A binder for this site on the glycine cleavage system H protein from Bacteroidota has to satisfy two kinds of chemistry at once. Valines and a tyrosine offer nonpolar surface to cover, but they lie among glutamates, aspartates and a lysine, whose charges need either water or a partner. The structures and outcomes that follow are all computed, not measured.

The target sequence is: MKIPKNLLYTEDHEWVRLENDTAYIGITDFAQRELGEIVYVEIGTPGEVLKQHGIFGTVEAVKTVSDLFLPIAGKILEINPKLETNPELVNSDPYGEGWMIKMKIENLFDIEWLLRPDTYTCLIGL

The starting design, a 64-residue minibinder, is: MRIRRFYEDGDVESEEELNEIRRLMYESNELRGKYSREERRERFFERVQAFLRRARAARGLRRQ

Predicted starting complex, target first:
């Protein structure tokens, strides 16, 4: 179970890689294990503005389906183009090539609500 | 993330059964653009459950 120490997390098993006032978002190694083999990822459109906990997409796996919840309010800047043809990257490389969106954070103060790696590790029982 | 399961892990007893479910999922995925996401999910769920009911019955006959 990988839980990189340079990321922030949510109770919904999303990770956040912060870069100044922007962030990359994806789902954790724990989440991809719970979902199983991912077959399709549907994400909104660049320019879309969403509130915290707004649904920004869905993941469909062989045994499961789940909505994806935005960790922090902001604007979608970019969607990972590889996921249209290679959704399995979310399984094989969830923290790298399996990233889902790049976004502009509306209010950087909101990062204070995100979970640090140690807190997230405790959340998933490790 | 709120996960909805199409079946429970214990419902599948063989790799052959799992492969059939994979086939049903890929068929469902090919219907994108023709049917809504919710329609595809419900159709896929019903087909998986129907398959597993038949598989359970077949396994019960072999054990008699």
């Amino acid at each position: 179970m990988k839980i990189p120490k340079n990321l922030l997390y949510t109770e919904d098993h999303e990770w956040v890689r912060l870069e100044n006032d922007t962030a990359y978002i994806g789902i954790t190694d724990f989440a991809q294990r719970e979902l199983g083999e991912i077959v399709y990822v549907e994400i909104g459109t660049p320019g879309e503005v969403l509130k915290q906990h707004g649904i920004f997409g869905t993941v469909e796996a062989v045994k499961t389906v789940s909505d994806l919840f935005l960790p922090i309010a902001g604007k979608i800047l970019e969607i990972n183009p590889k996921l249209e043809t290679n959704p399995e990257l979310v399984n094989s490389d969830p923290y790298g090539e399996g990233w889902m969106i790049k976004m502009k954070i509306e209010n950087l103060f909101d990062i204070e609500w995100l979970l640090r790696p140690d807190t997230y590790t405790c959340l998933i029982g490790l | 993330m709120r996960i909805r399961r199409f079946y429970e892990d214990g419902d599948v007893e063989s790799e052959e059964e799992l492969n059939e479910i994979r086939r049903l999922m890929y068929e469902s995925n090919e219907l994108r653009g023709k049917y809504s996401r919710e329609e595809r999910r419900e159709r896929f769920f019903e087909r998986v459950q129907a398959f597993l009911r038949r598989a359970r019955a077949a396994r019960g006959l072999r054990r008699q």

The binder's N-terminal loop runs along target K63 to S66, making backbone hydrogen bonds. Its first helix meets target E37, V39 and V62, and its second meets T58, E60 and V65. Each design is made from the best design so far, and its mutations carry forward only if it comes out ahead.

The first mutation is F6I, in the N-terminal loop, where the phenylalanine lies against target K63, T64 and V65 and shares a backbone hydrogen bond with K63. The design comes out behind the start in the prediction, with no reliable placement on the target. A branched isoleucine probably cannot reproduce the fit of a flat ring.

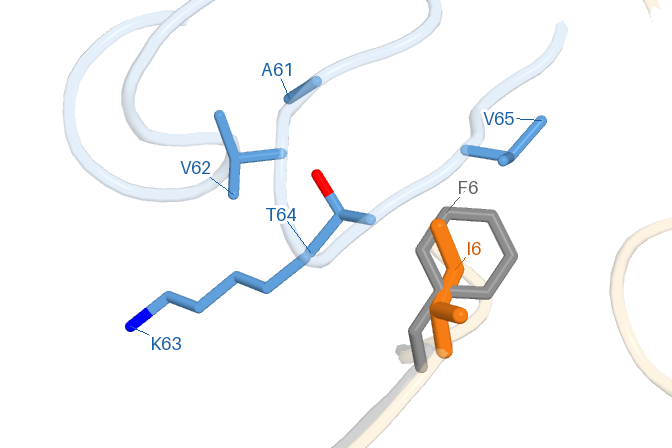
F6I is shown with the old side chain in gray, the new one in orange, and target A61 to V65 in blue. The close-ups each come from a single predicted structure, whose polar contacts are dashed; some don't hold up in repeat predictions, and the text doesn't count them.

In the second helix, R37F replaces an arginine that rests on target T58. This design falls behind the start, and its position on the target is uncertain. A large nonpolar ring may be a poor neighbor for the nearby acidic side chains.

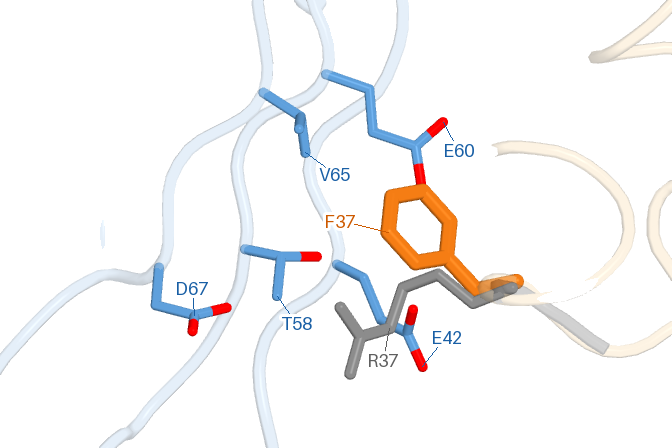
R37F is laid onto the earlier design's pose, near target E42, T58 and E60.

M25E changes a first-helix methionine that touches target V39. The prediction puts it behind the start and yields no trustworthy complex. The likely cost is pressing a charge against a valine, which cannot replace the water that a carboxylate gives up.

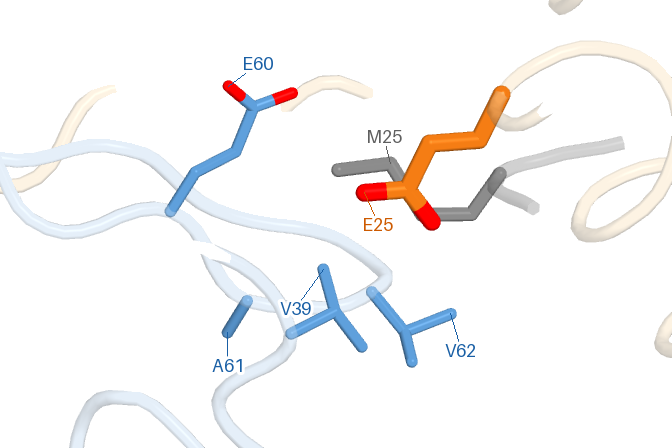
M25E appears beside target V39, E60, A61 and V62.

On the same helix, R22W replaces an arginine that forms a salt bridge with target E37 and leans on V62. It comes out behind the start, without a dependable pose. Tryptophan could cover a valine, but presumably cannot make up for the lost charge pair.

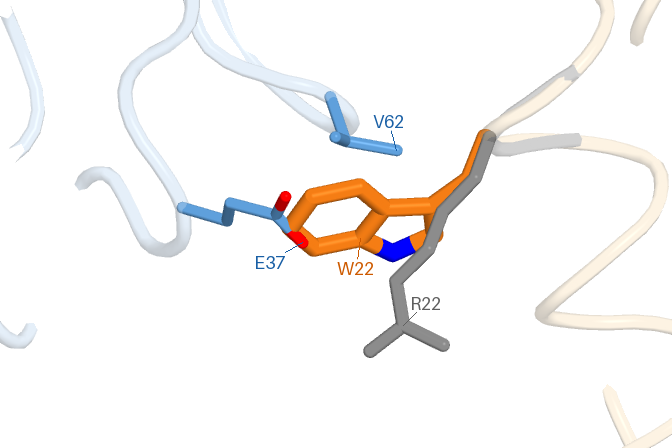
R22W is overlaid on the earlier design's pose, with target E37 and V62.

D9Y alters the loop aspartate that pairs with target K63. The design trails the start in the prediction, and its placement is unresolved. A neutral tyrosine cannot form that salt bridge, which may explain the difference.

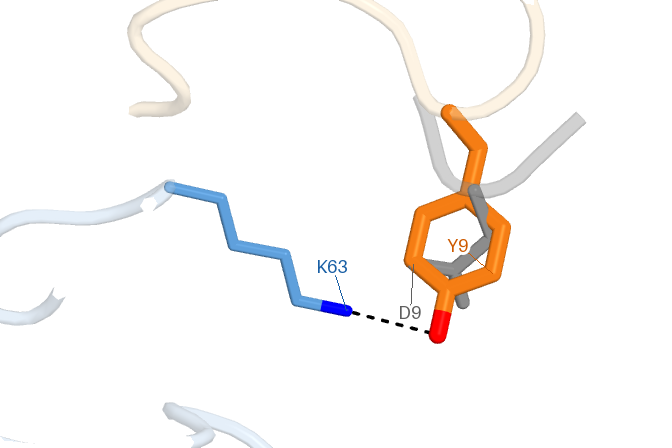
D9Y is drawn next to target K63.

R41L changes a second-helix arginine that lies against target V65. This design comes out far ahead in the prediction and becomes the best design so far. Leucine keeps the V65 contact and adds packing against target E60, while binder M1 gains packing against target D12. A compact nonpolar side chain probably covers this patch without the cost of partly burying a charge.

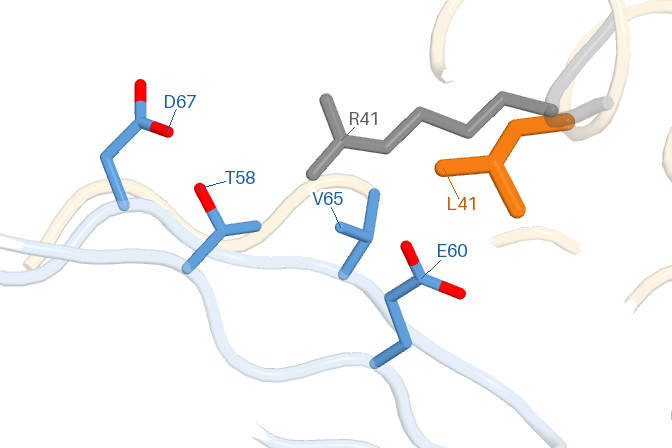
R41L is shown among target T58, E60, V65 and D67.

With L41 carried forward, the next design is R4I/N29F/L31M. Loop residue R4 holds target V65 through packing and a backbone hydrogen bond; in the first helix, N29 grazes target V39 and E60, and L31 has no lasting contact. The design lands far behind R41L alone. I4 keeps its predecessor's contacts, F29 reaches target Y40, M31 stays off the interface, and binder R5 gains a hydrogen bond to the backbone of target E34. These contacts do not explain the loss.

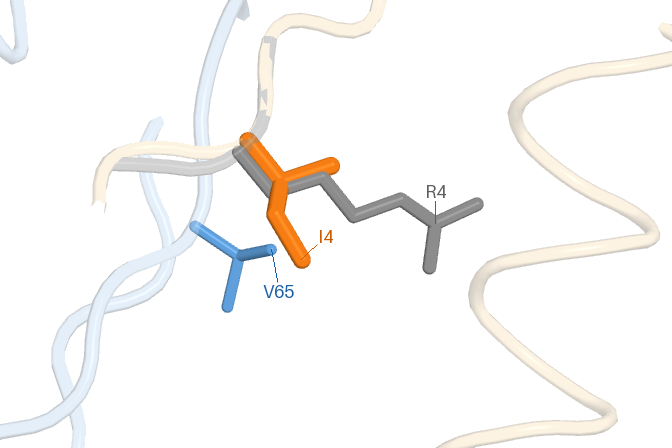
R4I is drawn with target V65.

Y7Q replaces a loop tyrosine that covers target V62 and K63. In the prediction it falls far behind the best design so far, and no clear pose emerges. Glutamine likely lacks the broad face needed to shield the valine and the lysine's carbon chain.

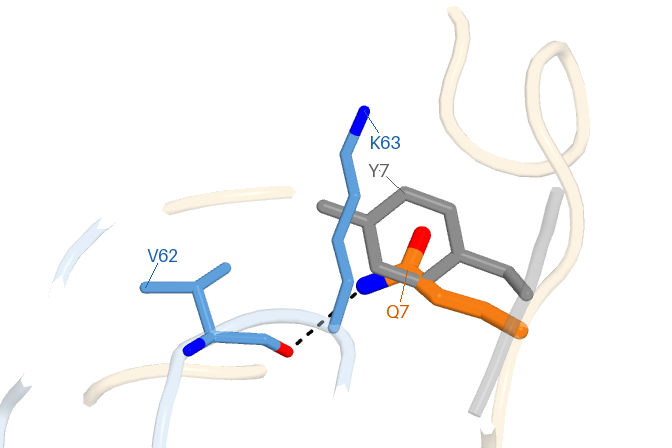
Y7Q appears beside target V62 and K63.

F6R returns to the ring that sits on target K63, T64 and V65. The design comes out far behind, with no reliable fit to the target. Arginine gives up the aromatic ring and brings positive charge near K63, and either could hurt.

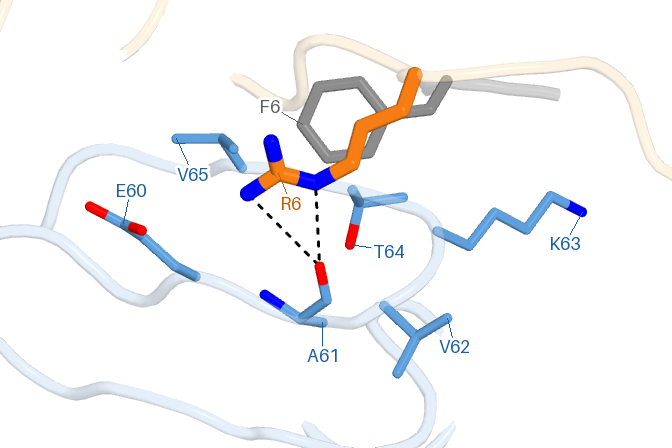
F6R is shown against target E60 to V65.

R22K exchanges one positive residue for another where the binder contacts target V62 and forms a salt bridge with E37. The prediction places it behind the best design so far. Lysine retains the bridge and the V62 contact, and binder M25 now touches V62 too, but the packing against E37 is gone. Arginine's wider, flat end may therefore matter along with its charge.

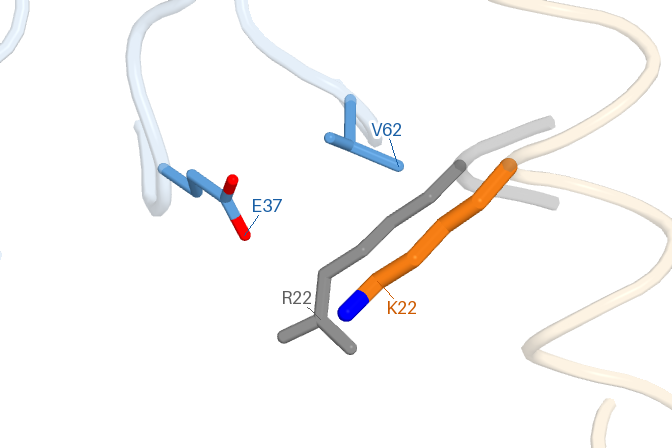
R22K is drawn with target E37 and V62.

R4I/F6L/L41R changes two loop residues that together lie along target K63 to V65, and restores arginine where leucine meets target E60 and V65. It finishes far behind, and the complex cannot be modeled with confidence. Undoing R41L is a plausible cause, as is losing the F6 ring, but their effects are not separated here.

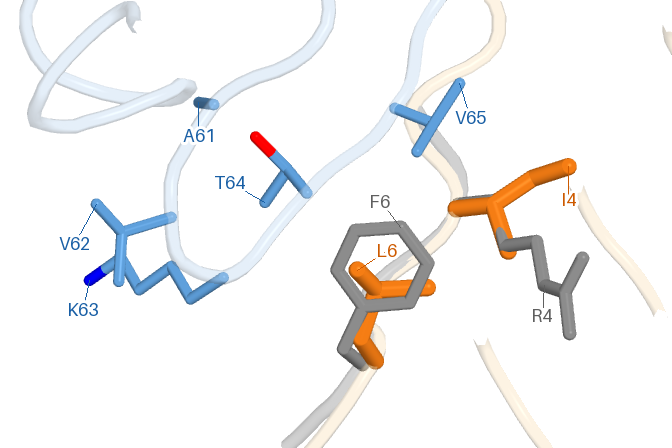
F6L and R4I appear alongside target A61 to V65.

F6Y/L18V/R32Q adds a hydroxyl to the ring on target K63 to V65, shortens a first-helix leucine that brushes V62, and replaces an arginine between the helices that rests on Y40. The design comes out far behind in the prediction, its pose uncertain. There may be no room for the hydroxyl, although either of the other mutations could be responsible.

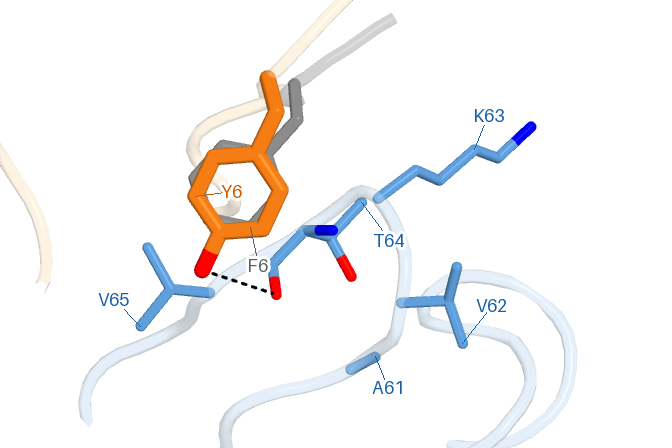
F6Y is shown with target A61 to V65.

Next comes R5F/Y26R/R40K. Loop residue R5 pairs with target E34, touches T64 and sits near the like charge of K63; first-helix Y26 only skims target E37 at this stage; second-helix R40 pairs with target E60. The prediction leaves this design far behind. F5 keeps only the T64 contact, R26 finds no stable partner, and K40 preserves its salt bridge. Elsewhere, binder R22 and L41 lose packing against target E37 and V65 respectively, and binder R37 loses a salt bridge to target E42, suggesting a general loosening of the interface.

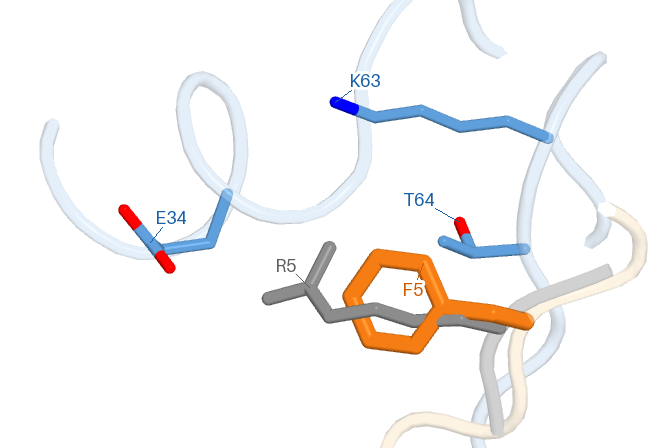
R5F is drawn near target E34, K63 and T64.

R5N/R22K/R37K replaces arginines that all form salt bridges in the best design so far: R5 with target E34, R22 with E37, and R37 with E42 and E60. It comes out far behind and lacks a dependable placement. R22K is unfavorable alone, and the larger drop suggests that at least one of the other mutations adds to the cost.

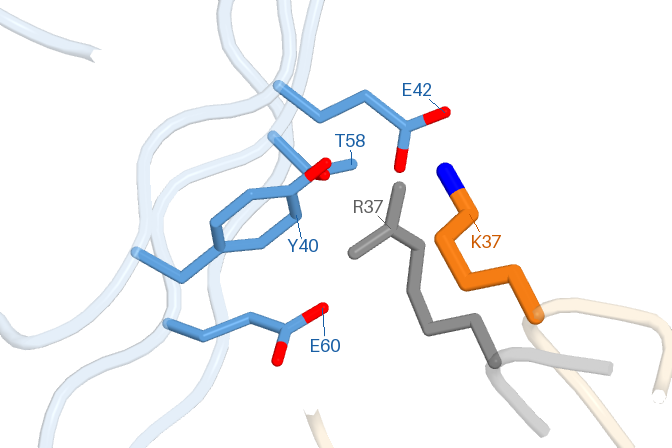
R37K appears among target Y40, E42, T58 and E60.

In I3Q/F6K/L18F, the old loop isoleucine nestles against target E34, L35 and T64, binder F6 covers K63 to V65, and binder L18 just reaches V62. This design also ends far behind in the prediction, with no settled pose. Making two nonpolar loop residues polar probably undermines the loop's packing, though added bulk at position 18 could contribute.

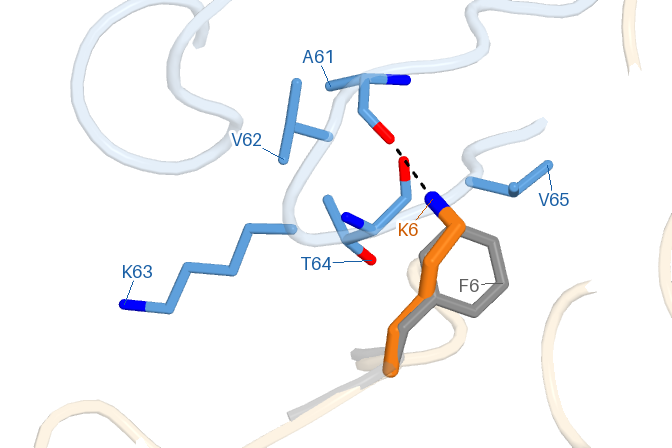
F6K is shown beside target A61 to V65.

R32L changes only the arginine between the helices that lies on target Y40. The design comes out behind, even though leucine still touches Y40. One possible reason is that a positive side chain is attracted to an aromatic face in a way that leucine is not.

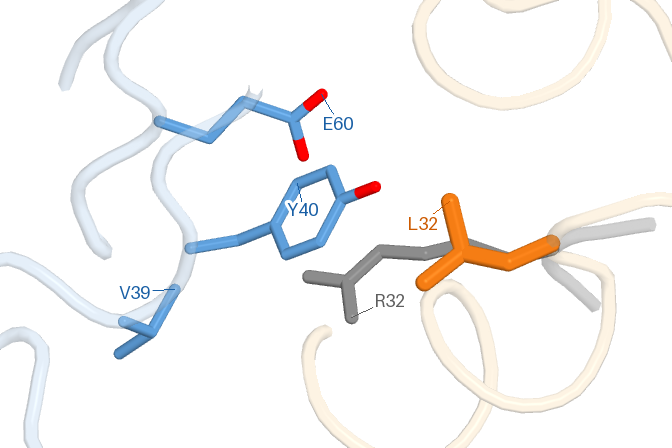
R32L is drawn with target V39, Y40 and E60.

R5E/R37S/F44Y reverses the charge that pairs with target E34 near K63, shortens the arginine bridging to target E42 and E60, and adds a hydroxyl to a second-helix ring that grazes target V62. It comes out ahead in the prediction, so all three mutations join L41 in the best design so far. Y44 hydrogen-bonds to the backbone of V62, while E5 and S37 make only glancing contact. The new bond and relief of repulsion near K63 may outweigh the lost salt bridges, but no single mutation can be credited.

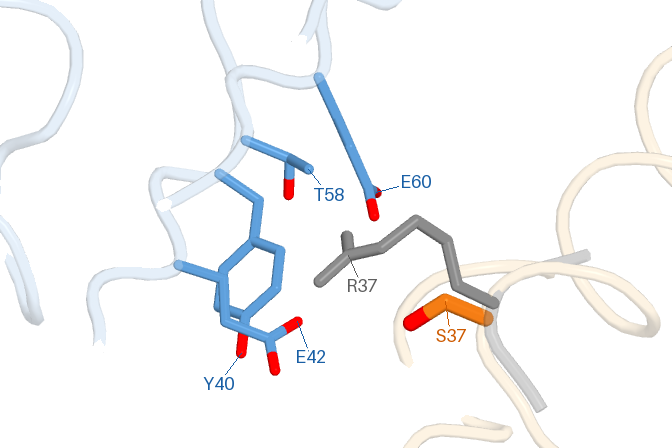
R37S appears near target Y40, E42, T58 and E60.

On that background, R4I/Y7F/L41H alters the residues touching target V65, target V62 and K63, and target E60 and V65, respectively. The design falls behind in the prediction. All three positions keep their contacts, I4 adds a backbone hydrogen bond to target T64, and H41 hydrogen-bonds to E60. Binder M1, however, gains target F69 while losing A31, L35 and its hydrogen bond to D12. That shift, or the return of a polar side chain at position 41, may cost more than the new bonds provide.

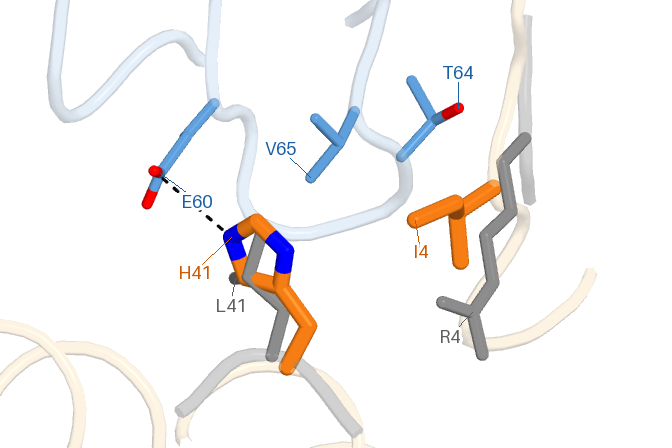
R4I and L41H are shown with target E60, T64 and V65.

N29L replaces the first-helix asparagine that lightly brushes target V39, Y40 and E60. The prediction puts it ahead of the best design so far, and the mutation is kept. Leucine settles against V39 and Y40, although binder R32 loses a hydrogen bond to Y40. Covering this nonpolar patch probably repays that loss. Phenylalanine here reaches only Y40, but its accompanying mutations prevent a direct comparison.

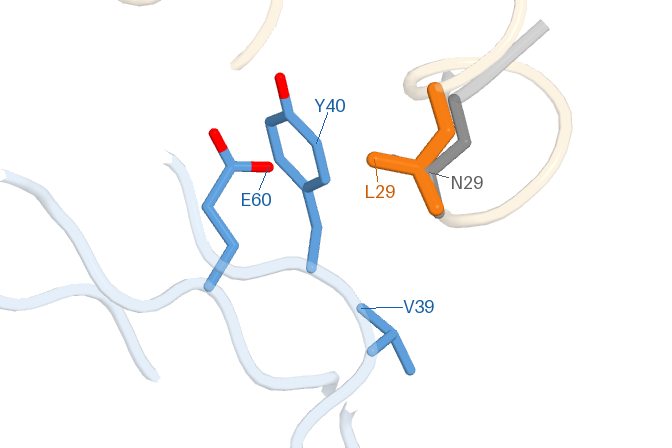
N29L is drawn beside target V39, Y40 and E60.

The best design overall carries R5E/N29L/R37S/R41L/F44Y. It comes out far ahead of the start in the prediction, with a confidently modeled interface.

Its sequence is: MRIREFYEDGDVESEEELNEIRRLMYESLELRGKYSSEERLERYFERVQAFLRRARAARGLRRQ

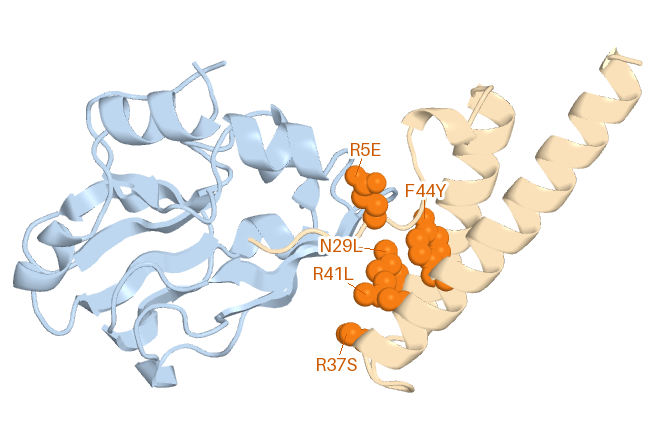
The whole final complex shows the target in pale blue and the binder in pale orange, with side chains that differ from the start as orange spheres.

Against this target, the predictions favor a loop that hydrogen-bonds through its backbone to target K63, V65 and S66, with nonpolar M1 and I3 against the region around target L35. Binder positions 6 and 7 do best with phenylalanine and tyrosine, and every design that changes either comes out behind. On the helices, the preference is for medium-sized nonpolar side chains: M25 on target V39, L29 on V39 and Y40, and especially L41 on E60 and V65. Tyrosine at 44 supplies a hydrogen bond to the target backbone, though its benefit is seen only together with E5 and S37.

Charge is favored at particular places: binder D9 opposite target K63, R22 opposite E37, and R32 on Y40. Binder R40 also pairs with target E60, but is never varied alone, while the salt bridges from positions 5 and 37 appear dispensable. The predictions argue against charged residues at 25 or 41, phenylalanine at 37, and treating lysine as equivalent to arginine at 22. They also caution against judging a design by its added hydrogen bonds without checking what packing it loses.